# Mutations in a minibinder designed against PilZ

## The starting design

The starting design was a 66-residue minibinder directed at the pilus assembly protein PilZ from Desulfovibrio.

Target sequence: MNSFEFSIGGEESARRAFRAQVPGLEVWVAEHDAAYSVKDVSATGLAVQTQGKPFKEGQSVHLDMMISKRLFISQLPCKVVRVLASGVVAFDFLELDRRQEARLDKLVLEVQKRSIAKKRTGLEED

Starting binder sequence: QYKLSEKEYYDLFLNNFRAYFAQKRRRGKSPKEIKRYLYYRFLDRAKDEGLEVPESEALNLVSEVQ

Here is the predicted structure of the unmutated complex.
Amino acid sequence: MNSFEFSIGGEESARRAFRAQVPGLEVWVAEHDAAYSVKDVSATGLAVQTQGKPFKEGQSVHLDMMISKRLFISQLPCKVVRVLASGVVAFDFLELDRRQEARLDKLVLEVQKRSIAKKRTGLEED
Amino acid sequence: QYKLSEKEYYDLFLNNFRAYFAQKRRRGKSPKEIKRYLYYRFLDRAKDEGLEVPESEALNLVSEVQ
């Protein structure tokens, strides 16, 4: 892997959304009375670590996004698109309202800013 | 706090919007509907970040989403 795979702007080879890793990011699912650690989040979805297969592909759920135990985005409408044998579950966001969108965009952009700042200091290896 | 250039913001939004476009296309949404939505989403986020973005630049961004 080289730095061109993260290239920004107009290249046809990079069509995946940036996946942000945010310390302390969890989702609460009221129907399960449980929280799950978020492995990554992007403009289009998120992935969580689970045990015991609490989700099925095609399932629609609402997720409360928590950062360091504080509610950050309420009731994100999601659909389960993949359940891996490892227990990782991938969700696509459904139709978000404007407030949910703004907070999601803010989170993702903040992580992208930090990633670029690290590259400018020459400390990050790709 | 660090500050990104307008080009850097443009490139970051373009990348994320291509993924969003592909997702909504798989759900049957029309390209025009998606691009109109992304145009306003881009302008709103640019305003939140204090960027001065001409309308023509926002139109260019969404026209490049495929």

The structures and all effects on binding described here came from a structure prediction model, not from laboratory experiments.

The binder met PilZ through two helices and nearby loops. Binder Y2, L4, Y9 and L12 lay along the target helix bearing L109, Q112, K113, I116 and A117. Further along the binder's first helix, Q23 hydrogen-bonded to target T44 and D92, while binder K24 and K29 paired with target E95. On the binder's second helix, R41 and R45 formed salt bridges with target D105, and D44 formed one with target R98.

Each candidate was compared with its parent, the best design up to that point. Mutations always refer to the binder.

## R26V

R26V, in the first helix, ranked far worse than the starting design. The arginine had only grazed target D92, and valine made no steady contact. Elsewhere, binder R45 lost its salt bridge to target D105 and traded packing against target A102 for a hydrogen bond to its backbone. Valine favors helices less than arginine does, which may have contributed, but the slight contact at position 26 did not explain so large a drop.

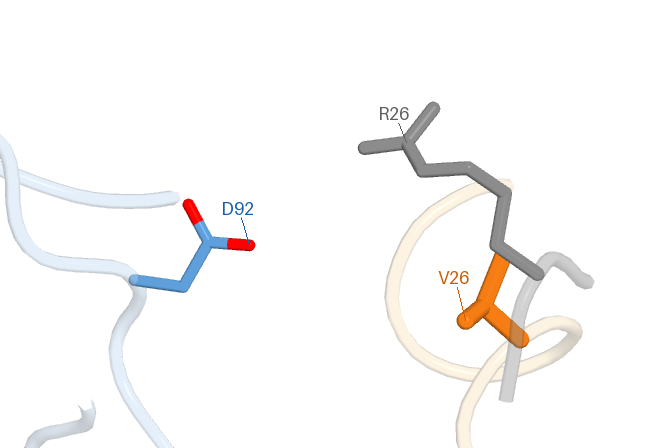
The R26V site beside target D92, with the old side chain in gray, the new one in orange and target residues in blue. These views use one predicted model apiece and draw its polar contacts as dashes; the text counts only contacts that most of the models share.

## R27H

R27H, one residue further along, came out ahead in the prediction and became the parent. The arginine had formed a salt bridge with target D92, a hydrogen bond to the backbone of target F93 and a contact with target L94; histidine merely brushed all three. However, binder F17 now reached target A43, and binder K24 hydrogen-bonded to the backbone of target L94. The shorter side chain may have let the helix settle differently, offsetting the lost salt bridge.

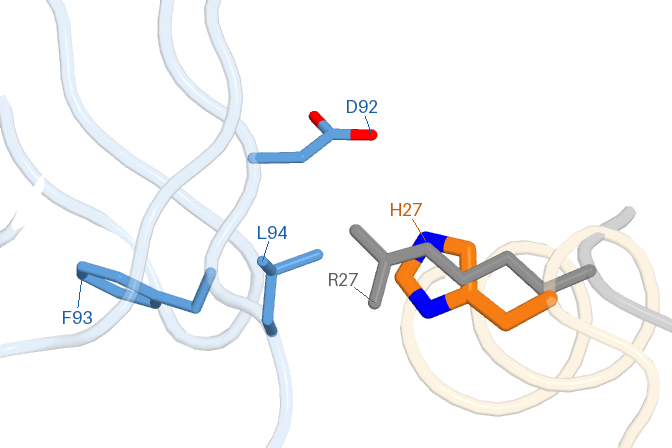
R27H with target D92, F93 and L94.

## Y2M + N16D

The Y2M + N16D candidate was expected to be a weaker binder than its parent. In the N-terminal loop, methionine kept the tyrosine's contacts with target K113, I116 and A117 but lost its packing and hydrogen bond with target R120. In the first helix, aspartate gave up the asparagine's hydrogen bond to target Q112, instead bonding to the backbone of target F18 and touching A43. Either loss could have mattered, and the pairing left their effects unresolved.

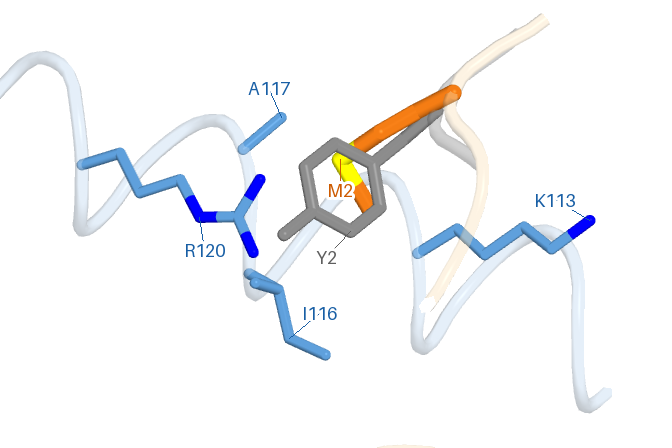
Y2M with target K113, I116, A117 and R120.

## D44Q

D44Q, in the second helix, was predicted to destabilize the complex. Aspartate had paired with target R98, whereas neutral glutamine found no steady partner. The loss of charge complementarity was the simplest explanation, although binder N16 also lost its hydrogen bond to target Q112.

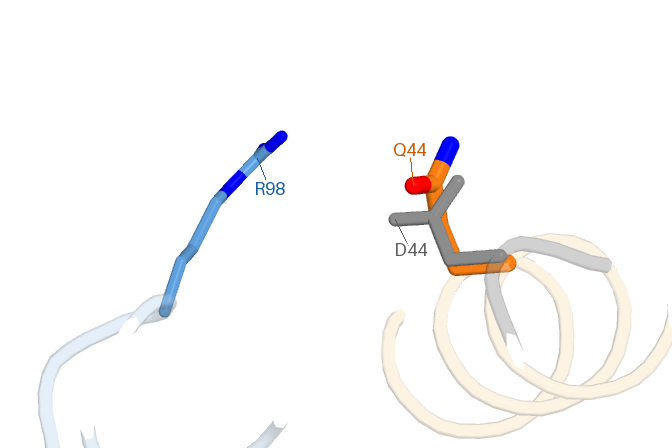
D44Q with target R98.

## K7E

The charge reversal K7E, early in the first helix, ranked worse than the parent. Neither lysine nor glutamate touched the target steadily. Binder R26 gained a salt bridge to target D92, and binder N16 replaced F17 against target A43, but these distant shifts offered no clear reason for the result.

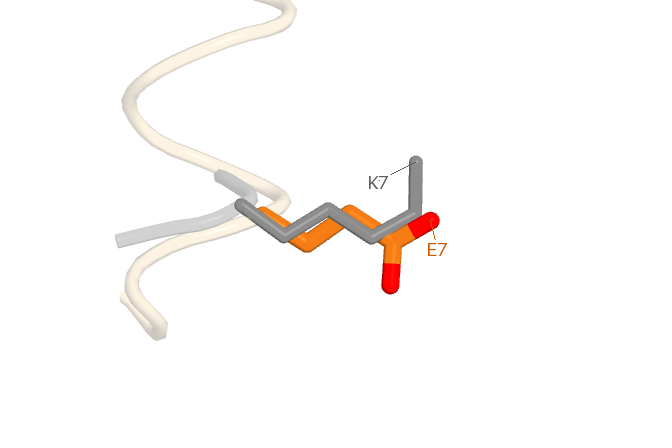
The K7E site, with no target residue close enough to be drawn.

## L4E

With L4E, in the N-terminal loop, the design came out far behind in the prediction. Leucine had rested against target K113. Glutamate made no steady contact, and binder Y2 lost its hold on K113 too. A lysine offers a hydrocarbon stem as well as a charged tip, and the result suggested that covering the stem mattered more here than supplying an opposite charge.

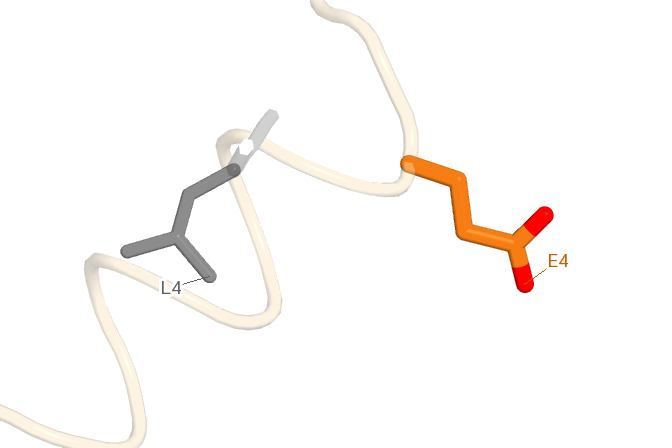
The L4E site, with the old binder laid onto the new pose and no target residue close enough to be drawn.

## Q23A

Q23A, in the first helix, was expected to make a weaker binder. Glutamine had hydrogen-bonded to target D92 and the backbone of target T44, and lain against both residues. Alanine kept only the packing with T44. Binder L4, Y9 and F13 gained contacts along the target helix, but these apparently did not make up for the missing amide, which can both donate and accept hydrogen bonds.

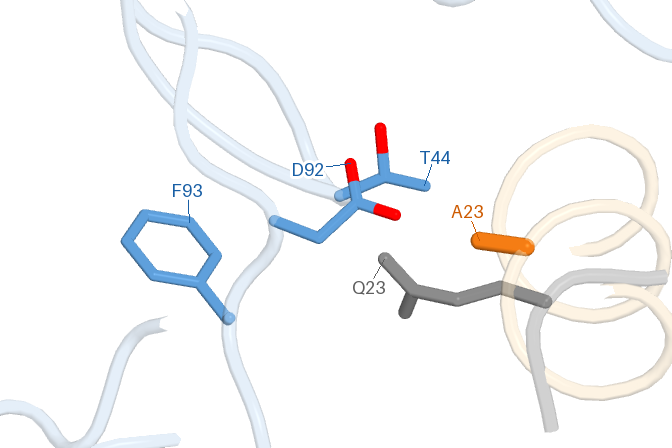
Q23A with target T44, D92 and F93.

## F13M + A46G

F13M + A46G was predicted to stabilize the complex, and both mutations were carried forward with R27H. In the first helix, phenylalanine had made no steady target contact, whereas methionine settled against target L109, a natural partner for a flexible nonpolar chain. Position 46, in the second helix, made no steady contact as either alanine or glycine. The new packing was a plausible source of the gain, though neither mutation was tested alone. Binder F17 lost its contact with target A43, as it had in every other candidate from this parent.

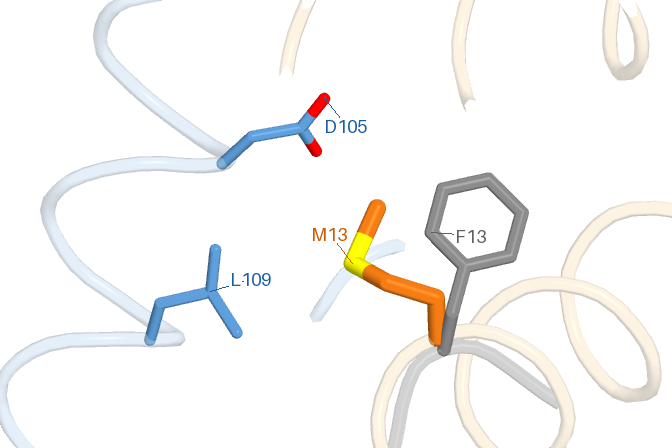
F13M with target D105 and L109.

## Q23L + R45E

The combination Q23L + R45E ranked far worse than the new parent. Leucine lay against target T44 and D92 but could not reproduce the glutamine's hydrogen bonds. In the second helix, R45 had formed salt bridges with target E101 and D105; glutamate lost these and placed a negative charge beside D105. Both changes looked chemically unfavorable and could have shared the cost, despite a new salt bridge between binder D48 and target K106.

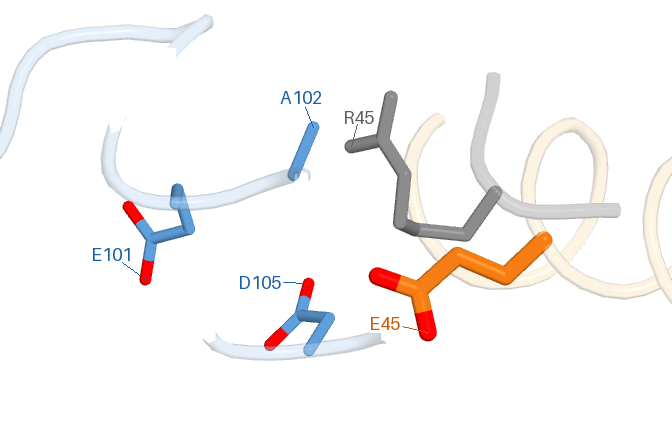
R45E with target E101, A102 and D105.

## Y20I

Y20I, in the first helix, ranked better and was carried into the next parent. Tyrosine had only skimmed target A43 and T44, while isoleucine made definite contact with A43. A compact aliphatic side chain probably fitted this small nonpolar spot better than a long aromatic one. The predicted gain came even though binder K24 lost its hydrogen bond to the backbone of target L94.

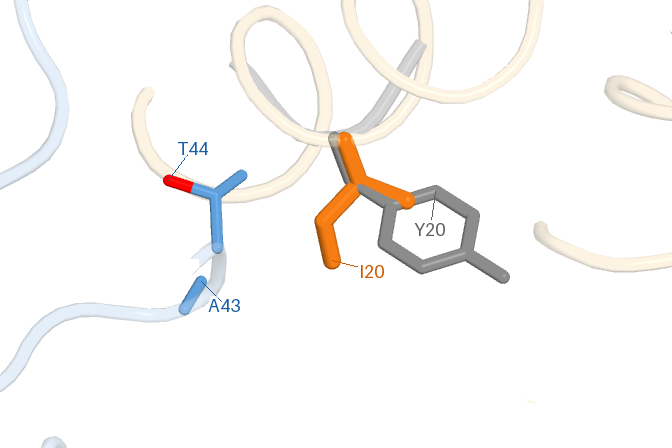
Y20I with target A43 and T44.

## K29R

K29R, in the loop between the first two helices, left the ranking about the same, and the parent was retained. Arginine formed a salt bridge with target E95 just as lysine had, suggesting that either long, positively charged side chain could serve.

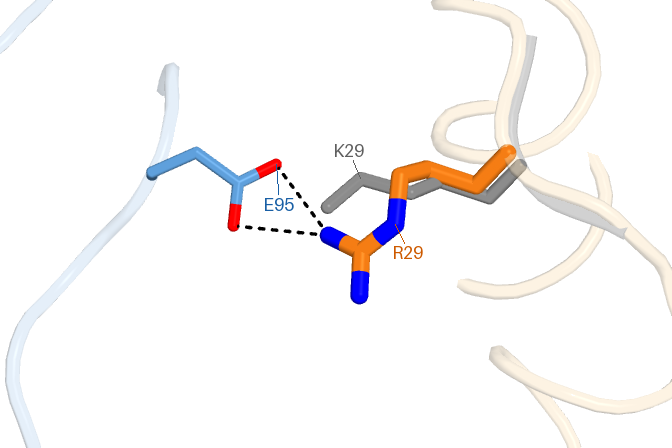
K29R with target E95.

## L12V + R45E

L12V + R45E was predicted to destabilize the complex greatly. In the first helix, leucine had spanned target L109 and Q112, but the shorter valine reached only Q112, and binder M13 also lost contact with L109. Glutamate at position 45 again replaced a salt bridge to target D105 with a close approach of like charges. Both candidates containing R45E thus fell far behind, which pointed to repulsion, although each carried a second potentially costly mutation.

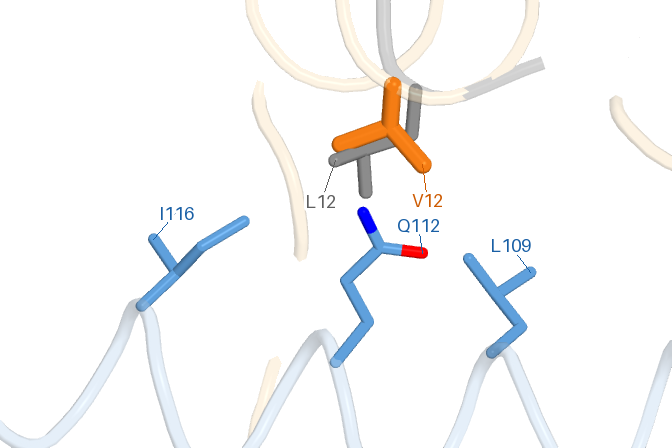
L12V with target L109, Q112 and I116.

## R18I + Q23R

R18I + Q23R, both in the first helix, gave a design expected to be a much weaker binder. Isoleucine removed a positive charge from beside target R15, which in principle should have eased repulsion. Arginine at position 23, however, only brushed target T44 and F93, whose backbones the glutamine had hydrogen-bonded to in this parent. Binder K29 also lost its salt bridge to target E95. Given the Q23A result, losing the glutamine was a likely contributor, but a cost from R18I could not be excluded.

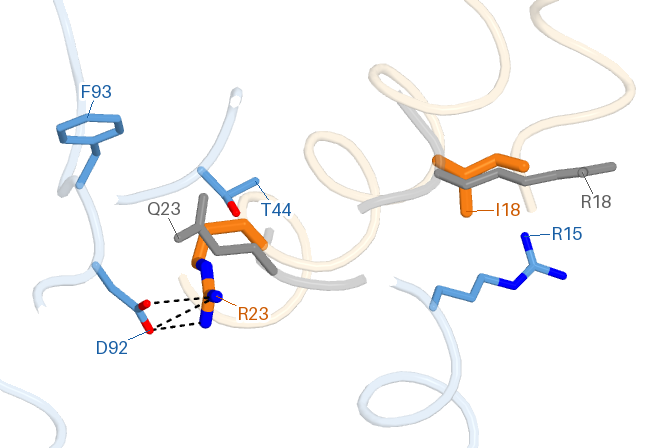
Q23R and R18I with target R15, T44, D92 and F93.

## Y2F + L4F

Y2F + L4F came out about level in the prediction and was not carried forward. Both phenylalanines kept the loop's existing contacts and extended them, F2 to target I116 and R120, and F4 to target L109 and I116. The patch thus appeared to tolerate larger nonpolar coverage, but the added contacts brought no clear predicted benefit.

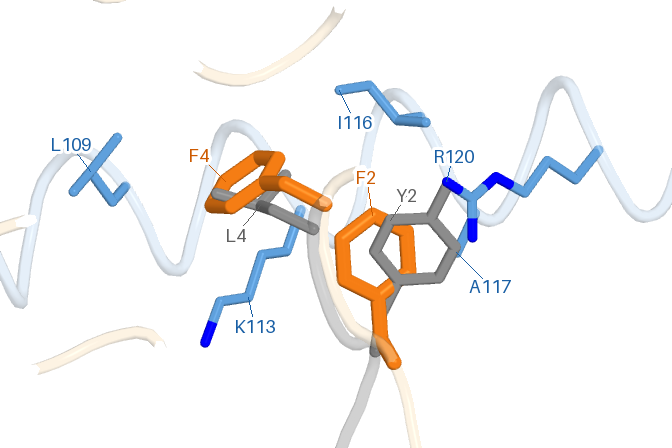
Y2F and L4F with target L109, K113, I116, A117 and R120.

## R45H + Q66P

The R45H + Q66P candidate came out far behind its parent in the prediction. Histidine, shorter than arginine and mostly neutral, lay against target D105, K106 and L109 but formed no salt bridge. Binder N16 also lost its hydrogen bond to target Q112. The C-terminal position 66 made no steady target contact before or after, so the contacts implicated R45H, without ruling out an effect of the proline.

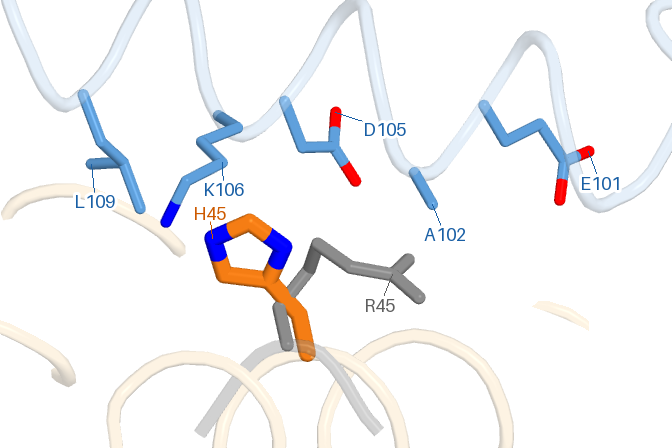
R45H with target E101, A102, D105, K106 and L109.

## R45W

R45W on its own ranked worse than the parent. Tryptophan gave up the arginine's contacts with target A102 and D105 and lay against target L109, which binder M13 no longer touched. A new salt bridge between binder E49 and target K106 was not enough to compensate. Like the glutamate and histidine variants, this one lacked the salt bridge from position 45 to target D105, supporting the inference that a positive charge suited the site.

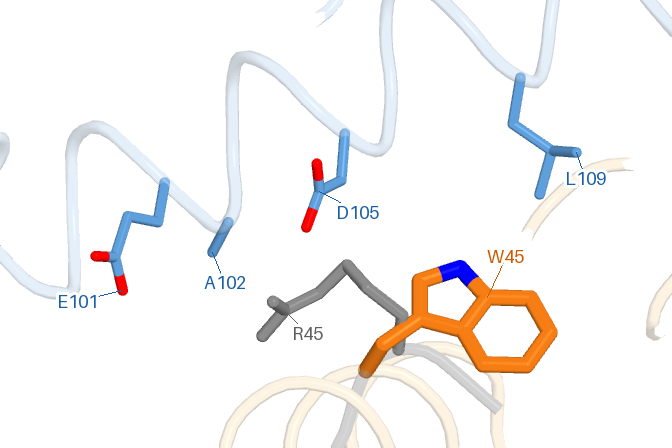
R45W with target E101, A102, D105 and L109.

## The best design

The best design carried F13M + Y20I + A46G + R27H. It ranked far better than the starting design, and its interface was predicted with confidence.

Final binder sequence: QYKLSEKEYYDLMLNNFRAIFAQKRRHGKSPKEIKRYLYYRFLDRGKDEGLEVPESEALNLVSEVQ

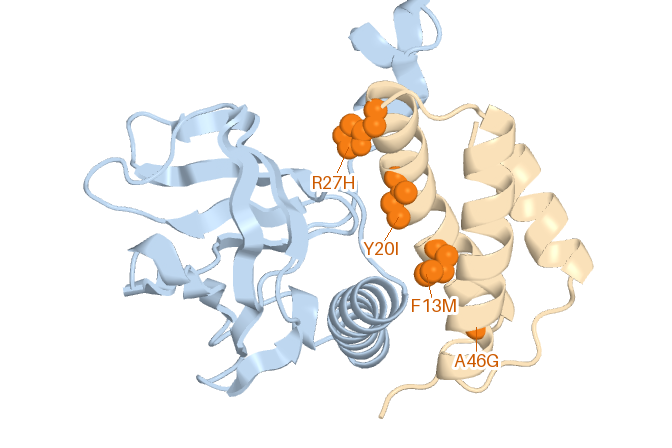
The whole final complex, with the target in pale blue, the binder in pale orange and the side chains that differ from the start as orange spheres.

## What the predictions favored against PilZ

The predictions favored nonpolar coverage of the target helix around L109 and K113. Binder position 4 took leucine or, alongside Y2F, phenylalanine, while L12 and M13 covered target L109 in the best design. Isoleucine at binder position 20 suited target A43. At binder position 23, glutamine appeared important for hydrogen bonding to the backbone around target T44, and histidine was preferred over arginine at position 27.

The favored charges were arginine at binder position 45 facing target D105, aspartate at 44 facing target R98, and lysine or arginine at 29 facing target E95. Binder E8, N16, K24, Y37 and R41 also made polar contacts in the best design, but were never mutated alone.

The predictions argued against glutamate at binder position 4, removing the glutamine at 23, neutralizing 44, and giving up the positive charge at 45. R26V and K7E were also disfavored despite little or no contact, so an apparently idle residue was not necessarily free to change.